Client: My target is a CENP-V/GFA domain-containing protein from Chaetomiaceae, possibly just one domain of it: MGCADDSKARSLEPRGQDVGIPPCPPLSAAINISWVRSNGDTYGTPYAAPPFSGDEPAPAGFEDGKTYHGSCHCGAVTTAVRVKGSLEDGTYDGRLMECNCSYCRTGGFVWIYPQSNQLAIQGRDNLSYYKFGNTIWRKLFCKTCGVYIGSEVNPDLTAEEIAALPEMYQQFRTNHINTQPLNLRLINGLDVKSLKPLRGDGWSKQDPPYVYP

The starting nanobody is: QVQLVESGGGSVQAGGSLRLSCAASGNTRDLNAMGWFRQAPGKEREGVAALDLFNLLTYYADSVKGRFTVSLDNAKNTVYLQMNSLKPEDTALYYCAAAEQVKGRDYLDPSEYAYWGQGTQVTVSA

Computed backbone of the complex, before any changes:
Amino acid sequence: MGCADDSKARSLEPRGQDVGIPPCPPLSAAINISWVRSNGDTYGTPYAAPPFSGDEPAPAGFEDGKTYHGSCHCGAVTTAVRVKGSLEDGTYDGRLMECNCSYCRTGGFVWIYPQSNQLAIQGRDNLSYYKFGNTIWRKLFCKTCGVYIGSEVNPDLTAEEIAALPEMYQQFRTNHINTQPLNLRLINGLDVKSLKPLRGDGWSKQDPPYVYP
Amino acid sequence: QVQLVESGGGSVQAGGSLRLSCAASGNTRDLNAMGWFRQAPGKEREGVAALDLFNLLTYYADSVKGRFTVSLDNAKNTVYLQMNSLKPEDTALYYCAAAEQVKGRDYLDPSEYAYWGQGTQVTVSA
Repeated sequence: MGCADDSKARSLEPRGQDVGIPPCPPLSAAINISWVRSNGDTYGTPYAAPPFSGDEPAPAGFEDGKTYHGSCHCGAVTTAVRVKGSLEDGTYDGRLMECNCSYCRTGGFVWIYPQSNQLAIQGRDNLSYYKFGNTIWRKLFCKTCGVYIGSEVNPDLTAEEIAALPEMYQQFRTNHINTQPLNLRLINGLDVKSLKPLRGDGWSKQDPPYVYP
Repeated sequence: QVQLVESGGGSVQAGGSLRLSCAASGNTRDLNAMGWFRQAPGKEREGVAALDLFNLLTYYADSVKGRFTVSLDNAKNTVYLQMNSLKPEDTALYYCAAAEQVKGRDYLDPSEYAYWGQGTQVTVSA
């Protein structure tokens, strides 16, 4: 993954062997990870997604829906989400979004927006949190392996801090208090590349605007 | 290219209700706002209600606050305008519009919107 960077050139010569890491393409090209082959049979153990072992969400009105399991890489954080319809066949009735804001662009996230009664997270003691900008959201990531899990409304804002926000952000916070955006790339076995997320313009909505360090 | 098709217009007596629908089709993935605009004879087109598709915030003209509600059905890619307690001054041709970006952050500004429907007539009799 370290080769998809247009700031400085890095190149690797082709090896001609199946060693699991292909040569880096030219800097102007995205890394095509389809070249990577696993030698899991004889060289290493194939990856097995850590299981979700808690109670699956079963909110009323989702009887015809589908539950998806997901995890961080190390297994310390696992998820189960119940949605209406199916993500794979396009019958999912919720928002599916890629965001271009300063945070999301670095991780390539695809988000869904379950309510808290649709989502179970095991291993919350292993979460760490990241906040930026107006701090209405906090981002959740596994403190062991660094995989981003999701977002939630920041519970640490005081009543005074909330009242100091512009009125539209106060309304936003109230409307989304039970919304728990989930990084769809966590979902075990889901081909995210085949999905067609809305391309949200979070960049232009950052307040204050993001300034590169 | 985006196509917008409005429906649900008609005639109603004052105090009545109507629900407008706007179905979006085509290349809708880059849309970040949808809204309702209206134009009465001899007047400029004005913003009525709008929805930011990214964060789901809603915006209303002062003249319709508390009476009109905009909402979204993601599965049908459809935005609705529920109009309650209708008044004769609500009589107008109502347009659905969509934008990829609202640069000036005024979601009720028609100049921010690149895609427009054909309009649906709402007539409110005294």

Where does it sit?

Consultant: With each chain numbered sequentially, CDR1 lies along the target's Lys196 to Asp201, beside Glu98. CDR2 spans the target's Arg95, Met97 and helical Met168, Gln171, Phe172 and Lys205, while CDR3 adds a few hydrogen bonds. All structures and binding effects here are computed, and none is measured. Each mutant is compared with the template, the leading design at that point.

Client: Take Arg29Asp with Arg105Tyr. In CDR1, Arg29 forms a salt bridge with target Glu98 and lies against Lys196, Pro197 and Arg199. In CDR3, Arg105 hydrogen-bonds to the target's Ser204 backbone.

Consultant: The pair is computed to be strongly unfavorable, and the mutant cannot be placed reliably. Losing Arg29's long, positive side chain may remove an anchor, though either swap could contribute.

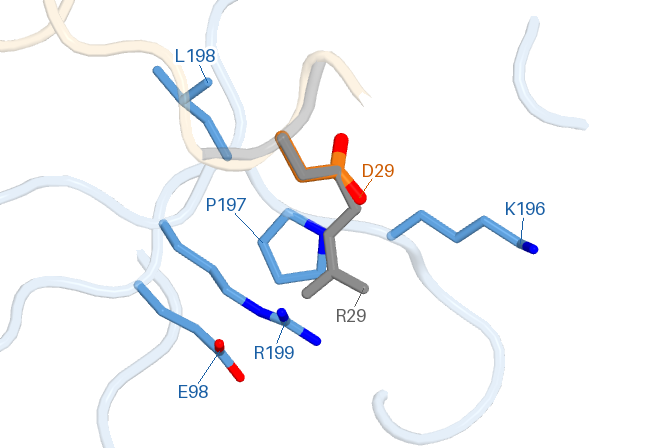
Arg29Asp overlaid on the template's pose near target Glu98 and Arg199, with old side chains gray, new ones orange and target residues blue. Throughout, dashed lines are the polar contacts of just the one model drawn; the discussion ignores those that don't recur across predictions.

Client: What about Asn55Met and Leu56Ser in CDR2? Asn55 touches target Phe172, and Leu56 rests against target Arg95.

Consultant: They are predicted to boost binding, so this becomes the template. Met55 reaches the target's Met168, Tyr169, Phe172 and Lys205, and Ser56 hydrogen-bonds to its Arg95. A flexible, greasy chain plausibly suits that largely hydrophobic patch, but the swaps share the credit.

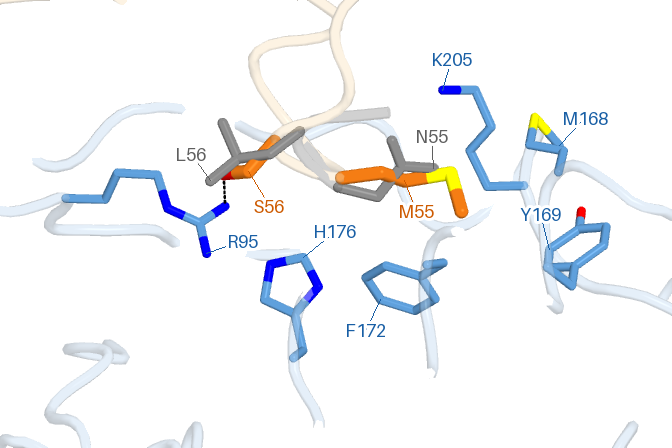
Asn55Met and Leu56Ser with target Arg95, Met168, Tyr169 and Phe172.

Client: Met55Ile changes that patch's partner, and Tyr107Arg replaces a CDR3 hydrogen bond to target Lys205. How do they fare?

Consultant: This mutant is far inferior by the score. Ile55 loses target Met168 and Tyr169, and Arg107 puts a positive charge beside Lys205. Shorter reach and repulsion may both count.

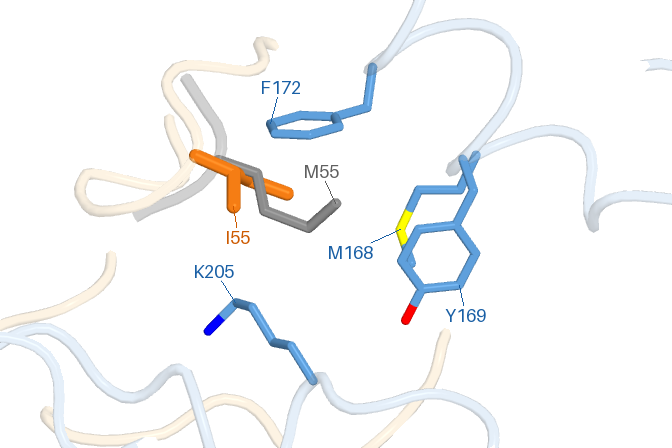
Met55Ile with target Met168, Tyr169 and Phe172.

Client: And Ser56Arg with Leu57Ala? Ser56 bonds to target Arg95, while Leu57 contacts target Met168, Gln171 and Phe172.

Consultant: Predicted binding is about unchanged, and the template stays. Arg56 approaches the like-charged Arg95 but gains target Asn175. Ala57 loses Phe172, while binder Thr58 gains hydrogen bonds to Gln171. The gains and losses may cancel.

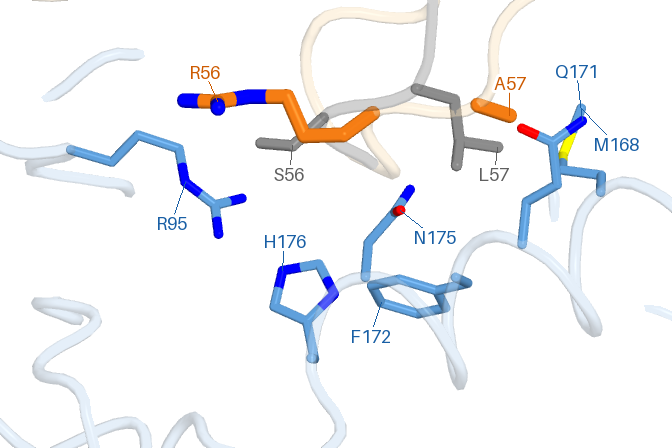
Ser56Arg and Leu57Ala with target Arg95, Gln171, Phe172 and Asn175.

Client: Arg29Gly and Asp52Asn remove salt bridges to target Glu98 and Lys205, respectively. What happens?

Consultant: The mutant is much less likely to bind, by the model, and has no dependable placement. Glycine cannot replace arginine's side-chain contacts, though this pair cannot show which loss matters.

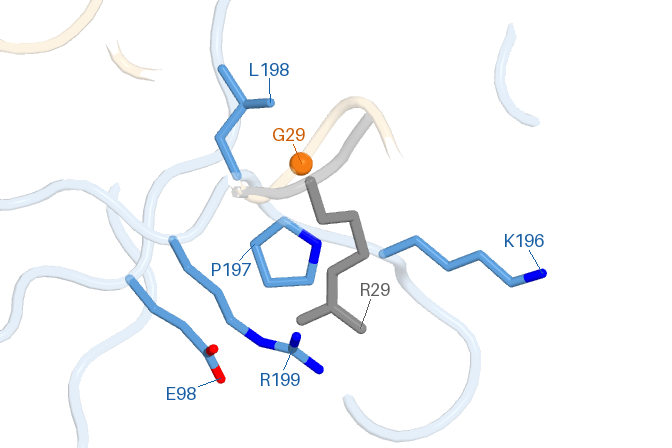
Arg29Gly overlaid on the template's pose near target Glu98 and Lys196 to Arg199.

Client: How about Asp30Ser with Thr58Arg? Asp30 pairs with target Arg199, and Thr58 grazes target Gln171.

Consultant: Together they are predicted to diminish binding sharply, leaving the docking uncertain. The lost charge pair or the bulky new arginine could be responsible.

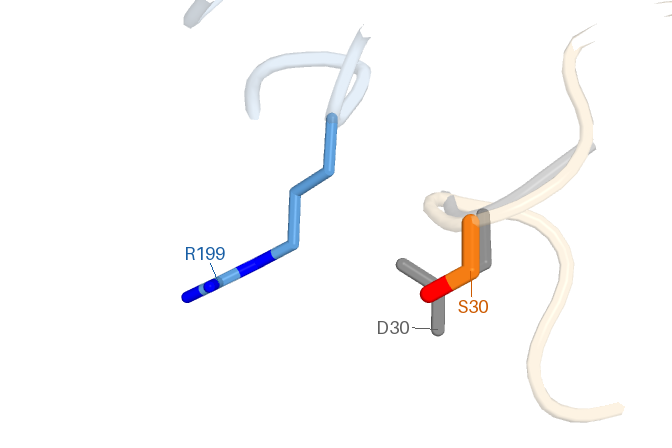
Asp30Ser with target Arg199.

Client: Consider Phe54Leu and Leu57Ile. Phe54 nestles among target Met97, Cys99, Gly200, Gly202 and Lys205, while Leu57 lies on the helix bearing Phe172.

Consultant: That combination is computed to be very unfavorable. Ile57 keeps the same partners, but Leu54 loses target Cys99 and Gly202, and binder Tyr107 loses its bond to Lys205. A broad, flat ring probably covers this glycine-lined surface better.

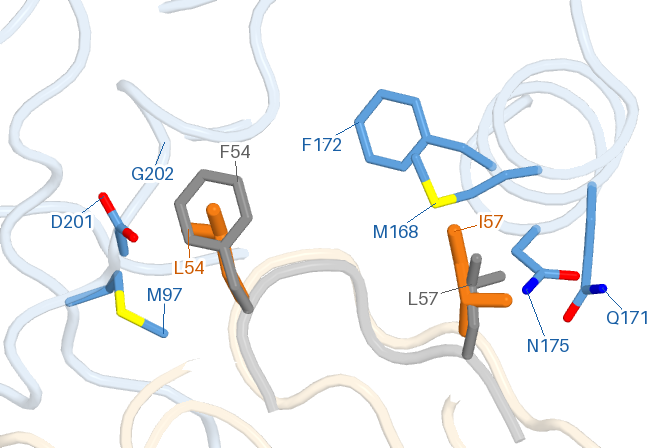
Phe54Leu and Leu57Ile with target Met97, Gln171, Phe172 and Gly202.

Client: What if Phe54Ile replaces that ring, while Thr58Leu alters the light contact with target Gln171?

Consultant: By the score, it is inferior. Ile54 loses target Cys99, Gly202 and Lys205, while Leu58 still only brushes Gln171. Again, the site seems underfilled.

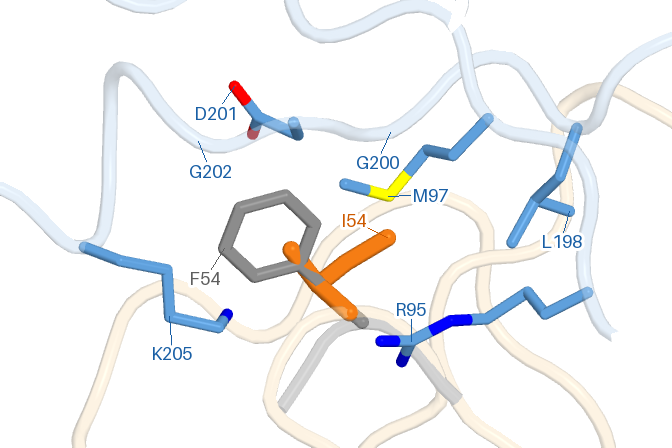
Phe54Ile with target Met97, Gly200, Gly202 and Lys205.

Client: Next is Arg29Gln with Met55Leu, at the residues facing target Glu98 and the Tyr169 patch.

Consultant: The model makes binding far less likely and settles on no trustworthy arrangement. Glutamine lacks arginine's charge and leucine lacks methionine's reach, so either might be the cause.

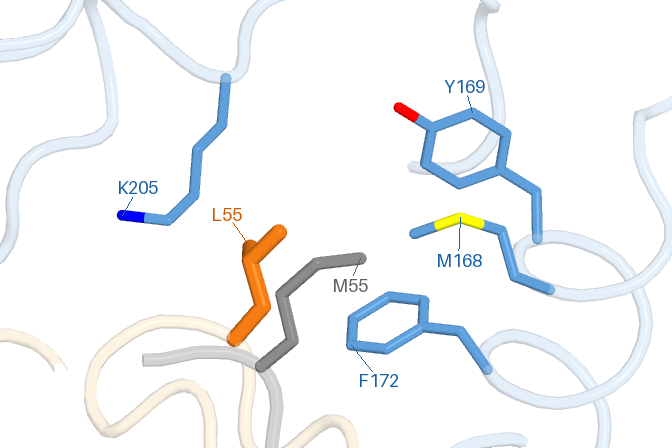
Met55Leu with target Met168, Tyr169 and Phe172.

Client: And Arg29Ser with Ser56Arg, changing the partners of target Glu98 and Arg95?

Consultant: A large drop in binding is predicted, with no clear docking position. Arg56 is tolerated alongside Ala57, so suspicion falls mainly on losing Arg29.

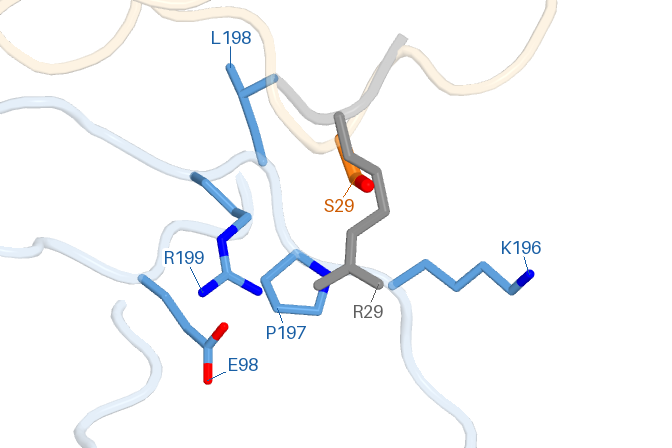
Arg29Ser with target Glu98 and Lys196 to Arg199.

Client: Arg29Glu reverses the charge facing target Glu98, and Phe54His changes the ring against target Met97 and Gly202. What follows?

Consultant: The result is computed to be unfavorable. Glu29 keeps target Lys196 and a backbone bond to Arg199, but loses Glu98 and Pro197. His54 retains target Met97, Cys99 and Gly200, but not Gly202 or Lys205. Both anchors appear to loosen.

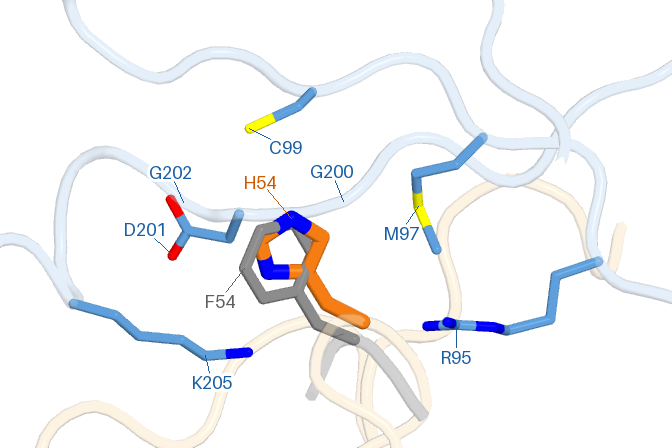
Phe54His with target Met97, Cys99, Gly202 and Lys205.

Client: What of Asp30Tyr and Ser56Asp, replacing the salt bridge to target Arg199 and the hydrogen bond to target Arg95?

Consultant: They are about level by the score, so the template stands. Tyr30 and Asp56 lean against those same arginines, and binder Arg29 loses its Glu98 bridge. Added CDR2 contacts with target Asn175, His176 and Asp201 may compensate, suggesting that neither salt bridge is indispensable.

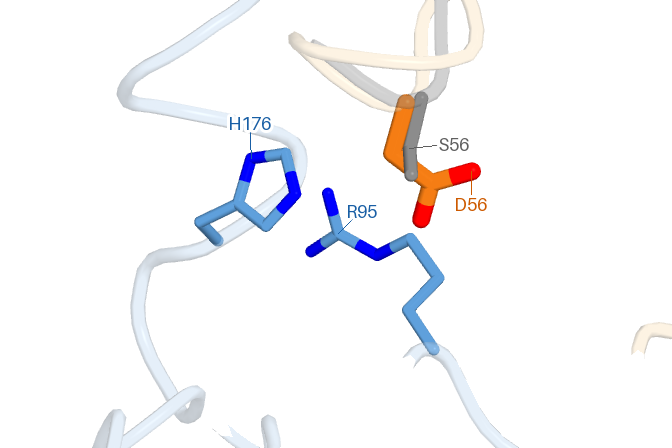
Ser56Asp with target Arg95 and His176.

Client: Try Ser56Gly with Arg105Leu. Ser56 bonds to target Arg95, and in this template Arg105 just skims target Met168.

Consultant: These are predicted to diminish binding. Leu105 meets target Met168 and Tyr169, but Gly56 scarcely reaches Arg95, and binder Asp52 loses its bridge to Lys205. The added hydrophobic contact apparently does not offset the losses.

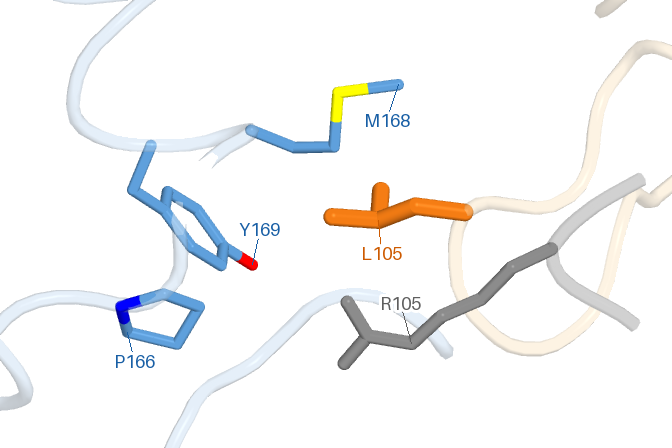
Arg105Leu with target Pro166, Met168 and Tyr169.

Client: Then Asp30Glu with Leu53Asp? Asp30 pairs with target Arg199, and Leu53 lightly touches target Arg95 and Met97.

Consultant: This mutant is greatly inferior by the score, and its placement is unreliable. Glutamate preserves the charge at 30, so an acid near the target's greasy Met97 and Leu198 may be the trouble, though neither swap is isolated.

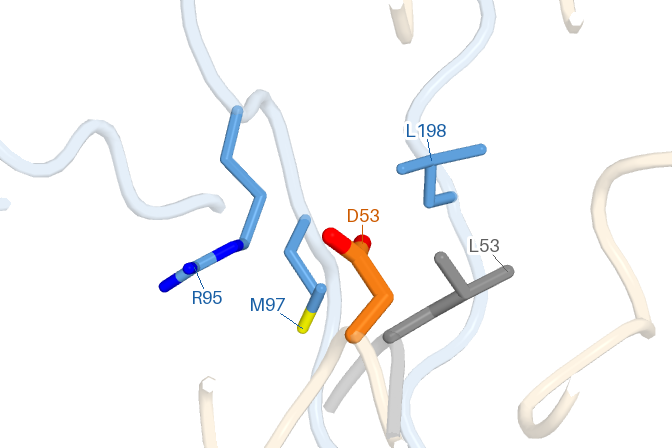
Leu53Asp with target Arg95, Met97 and Leu198.

Client: How do Gly104Ser and Arg105Asn fare in CDR3? Gly104 has no consistent partner, and Arg105 grazes target Met168.

Consultant: The mutant is more likely to bind, by the model, and becomes the template. Asn105 rests against Met168 and hydrogen-bonds to target Lys205, which a neutral amide should suit better than another positive charge. Ser104 makes no lasting contact but might influence the loop's shape.

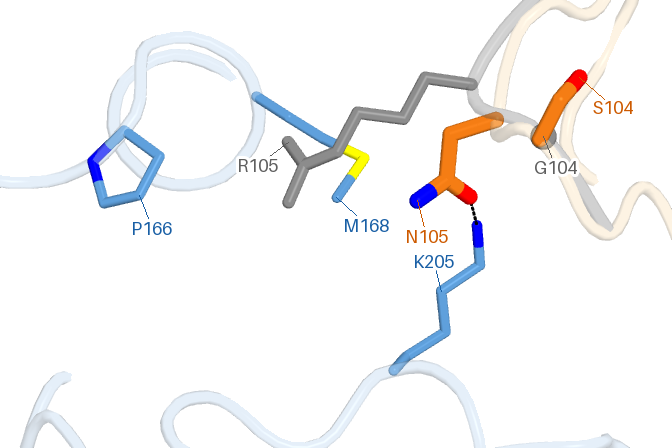
Gly104Ser and Arg105Asn with target Met168 and Lys205.

Client: Now Asp52Asn with Leu53Arg. Asp52 bridges to target Lys205, and Leu53 brushes target Arg95, Met97 and Leu198.

Consultant: The pair is computed to be favorable, and both swaps enter the template. Asn52 has no stable contact, but Arg53 lies against Leu198, probably using its hydrocarbon stem. Binder Phe54 gains target Asp201, and binder Val102 gains a backbone bond to Lys205. These may outweigh the lost bridge. Asn52's presence here also points to Arg29Gly as the earlier pairing's likelier problem.

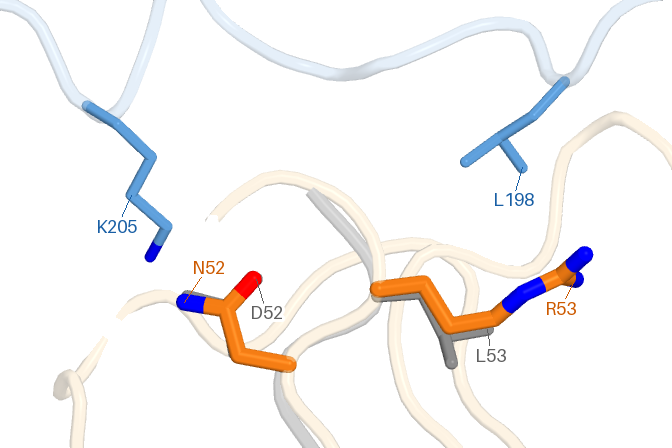
Asp52Asn and Leu53Arg with target Leu198 and Lys205.

Client: What about Arg29Tyr and Arg53Val, replacing the arginines at target Glu98 and Leu198?

Consultant: Binding is predicted to diminish. Tyr29 keeps target Lys196 and the backbone bond to Arg199 but loses Glu98 and Pro197, while Val53 hardly reaches Leu198. Neither seems to match arginine's fit.

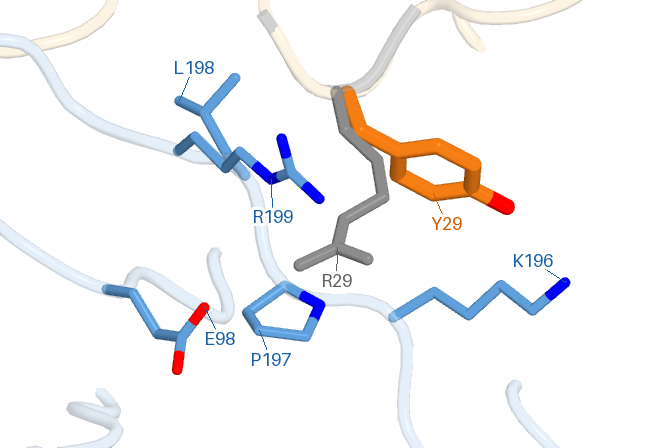
Arg29Tyr with target Glu98 and Lys196 to Arg199.

Client: And Glu100Arg with Lys103Asp? Neither CDR3 residue consistently touches the target.

Consultant: The mutant is inferior by the score. Neither new residue makes a lasting contact, though binder Asp30's bridge to target Arg199 gives way to simple contact. The local contacts do not explain this result.

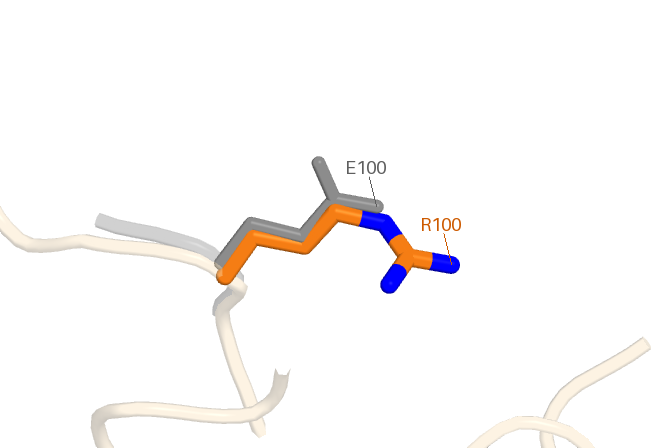
Glu100Arg, with no target residue near enough to draw.

Client: Which design leads overall?

Consultant: The one carrying Asp52Asn, Leu53Arg, Asn55Met, Leu56Ser, Gly104Ser and Arg105Asn. It is far superior to the start by the score, with a confidently predicted interface. Its sequence is: QVQLVESGGGSVQAGGSLRLSCAASGNTRDLNAMGWFRQAPGKEREGVAALNRFMSLTYYADSVKGRFTVSLDNAKNTVYLQMNSLKPEDTALYYCAAAEQVKSNDYLDPSEYAYWGQGTQVTVSA

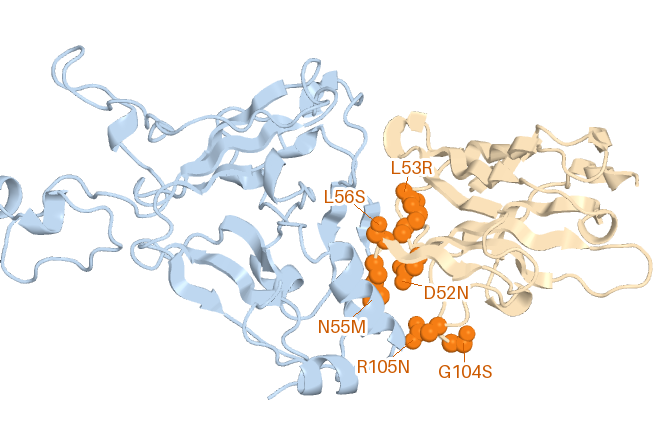
The final complex, with the target pale blue, the binder pale orange and side chains differing from the start as orange spheres.

Client: So what does this target want from a binder?

Consultant: The predictions favor Arg29 beside target Glu98 and Lys196 to Arg199, Phe54 across the surface lined by Gly200 and Gly202, and flexible Met55 against Met168, Tyr169 and Phe172. Every mutant replacing one of those three is computed to be unfavorable, although each carries a second swap.

Around them, the predictions favor a long side chain at binder position 53 reaching target Leu198, and neutral hydrogen-bonding partners, Asn105 and Tyr107, for target Lys205. Binder Asp30 and Asn32 support the grip near target Arg199 and Asp201, while positions 56 and 57 allow some variety.

They argue against shortening or neutralizing Arg29, branched side chains at 54 or 55, an acid at 53, and a positive charge at 107 beside target Lys205.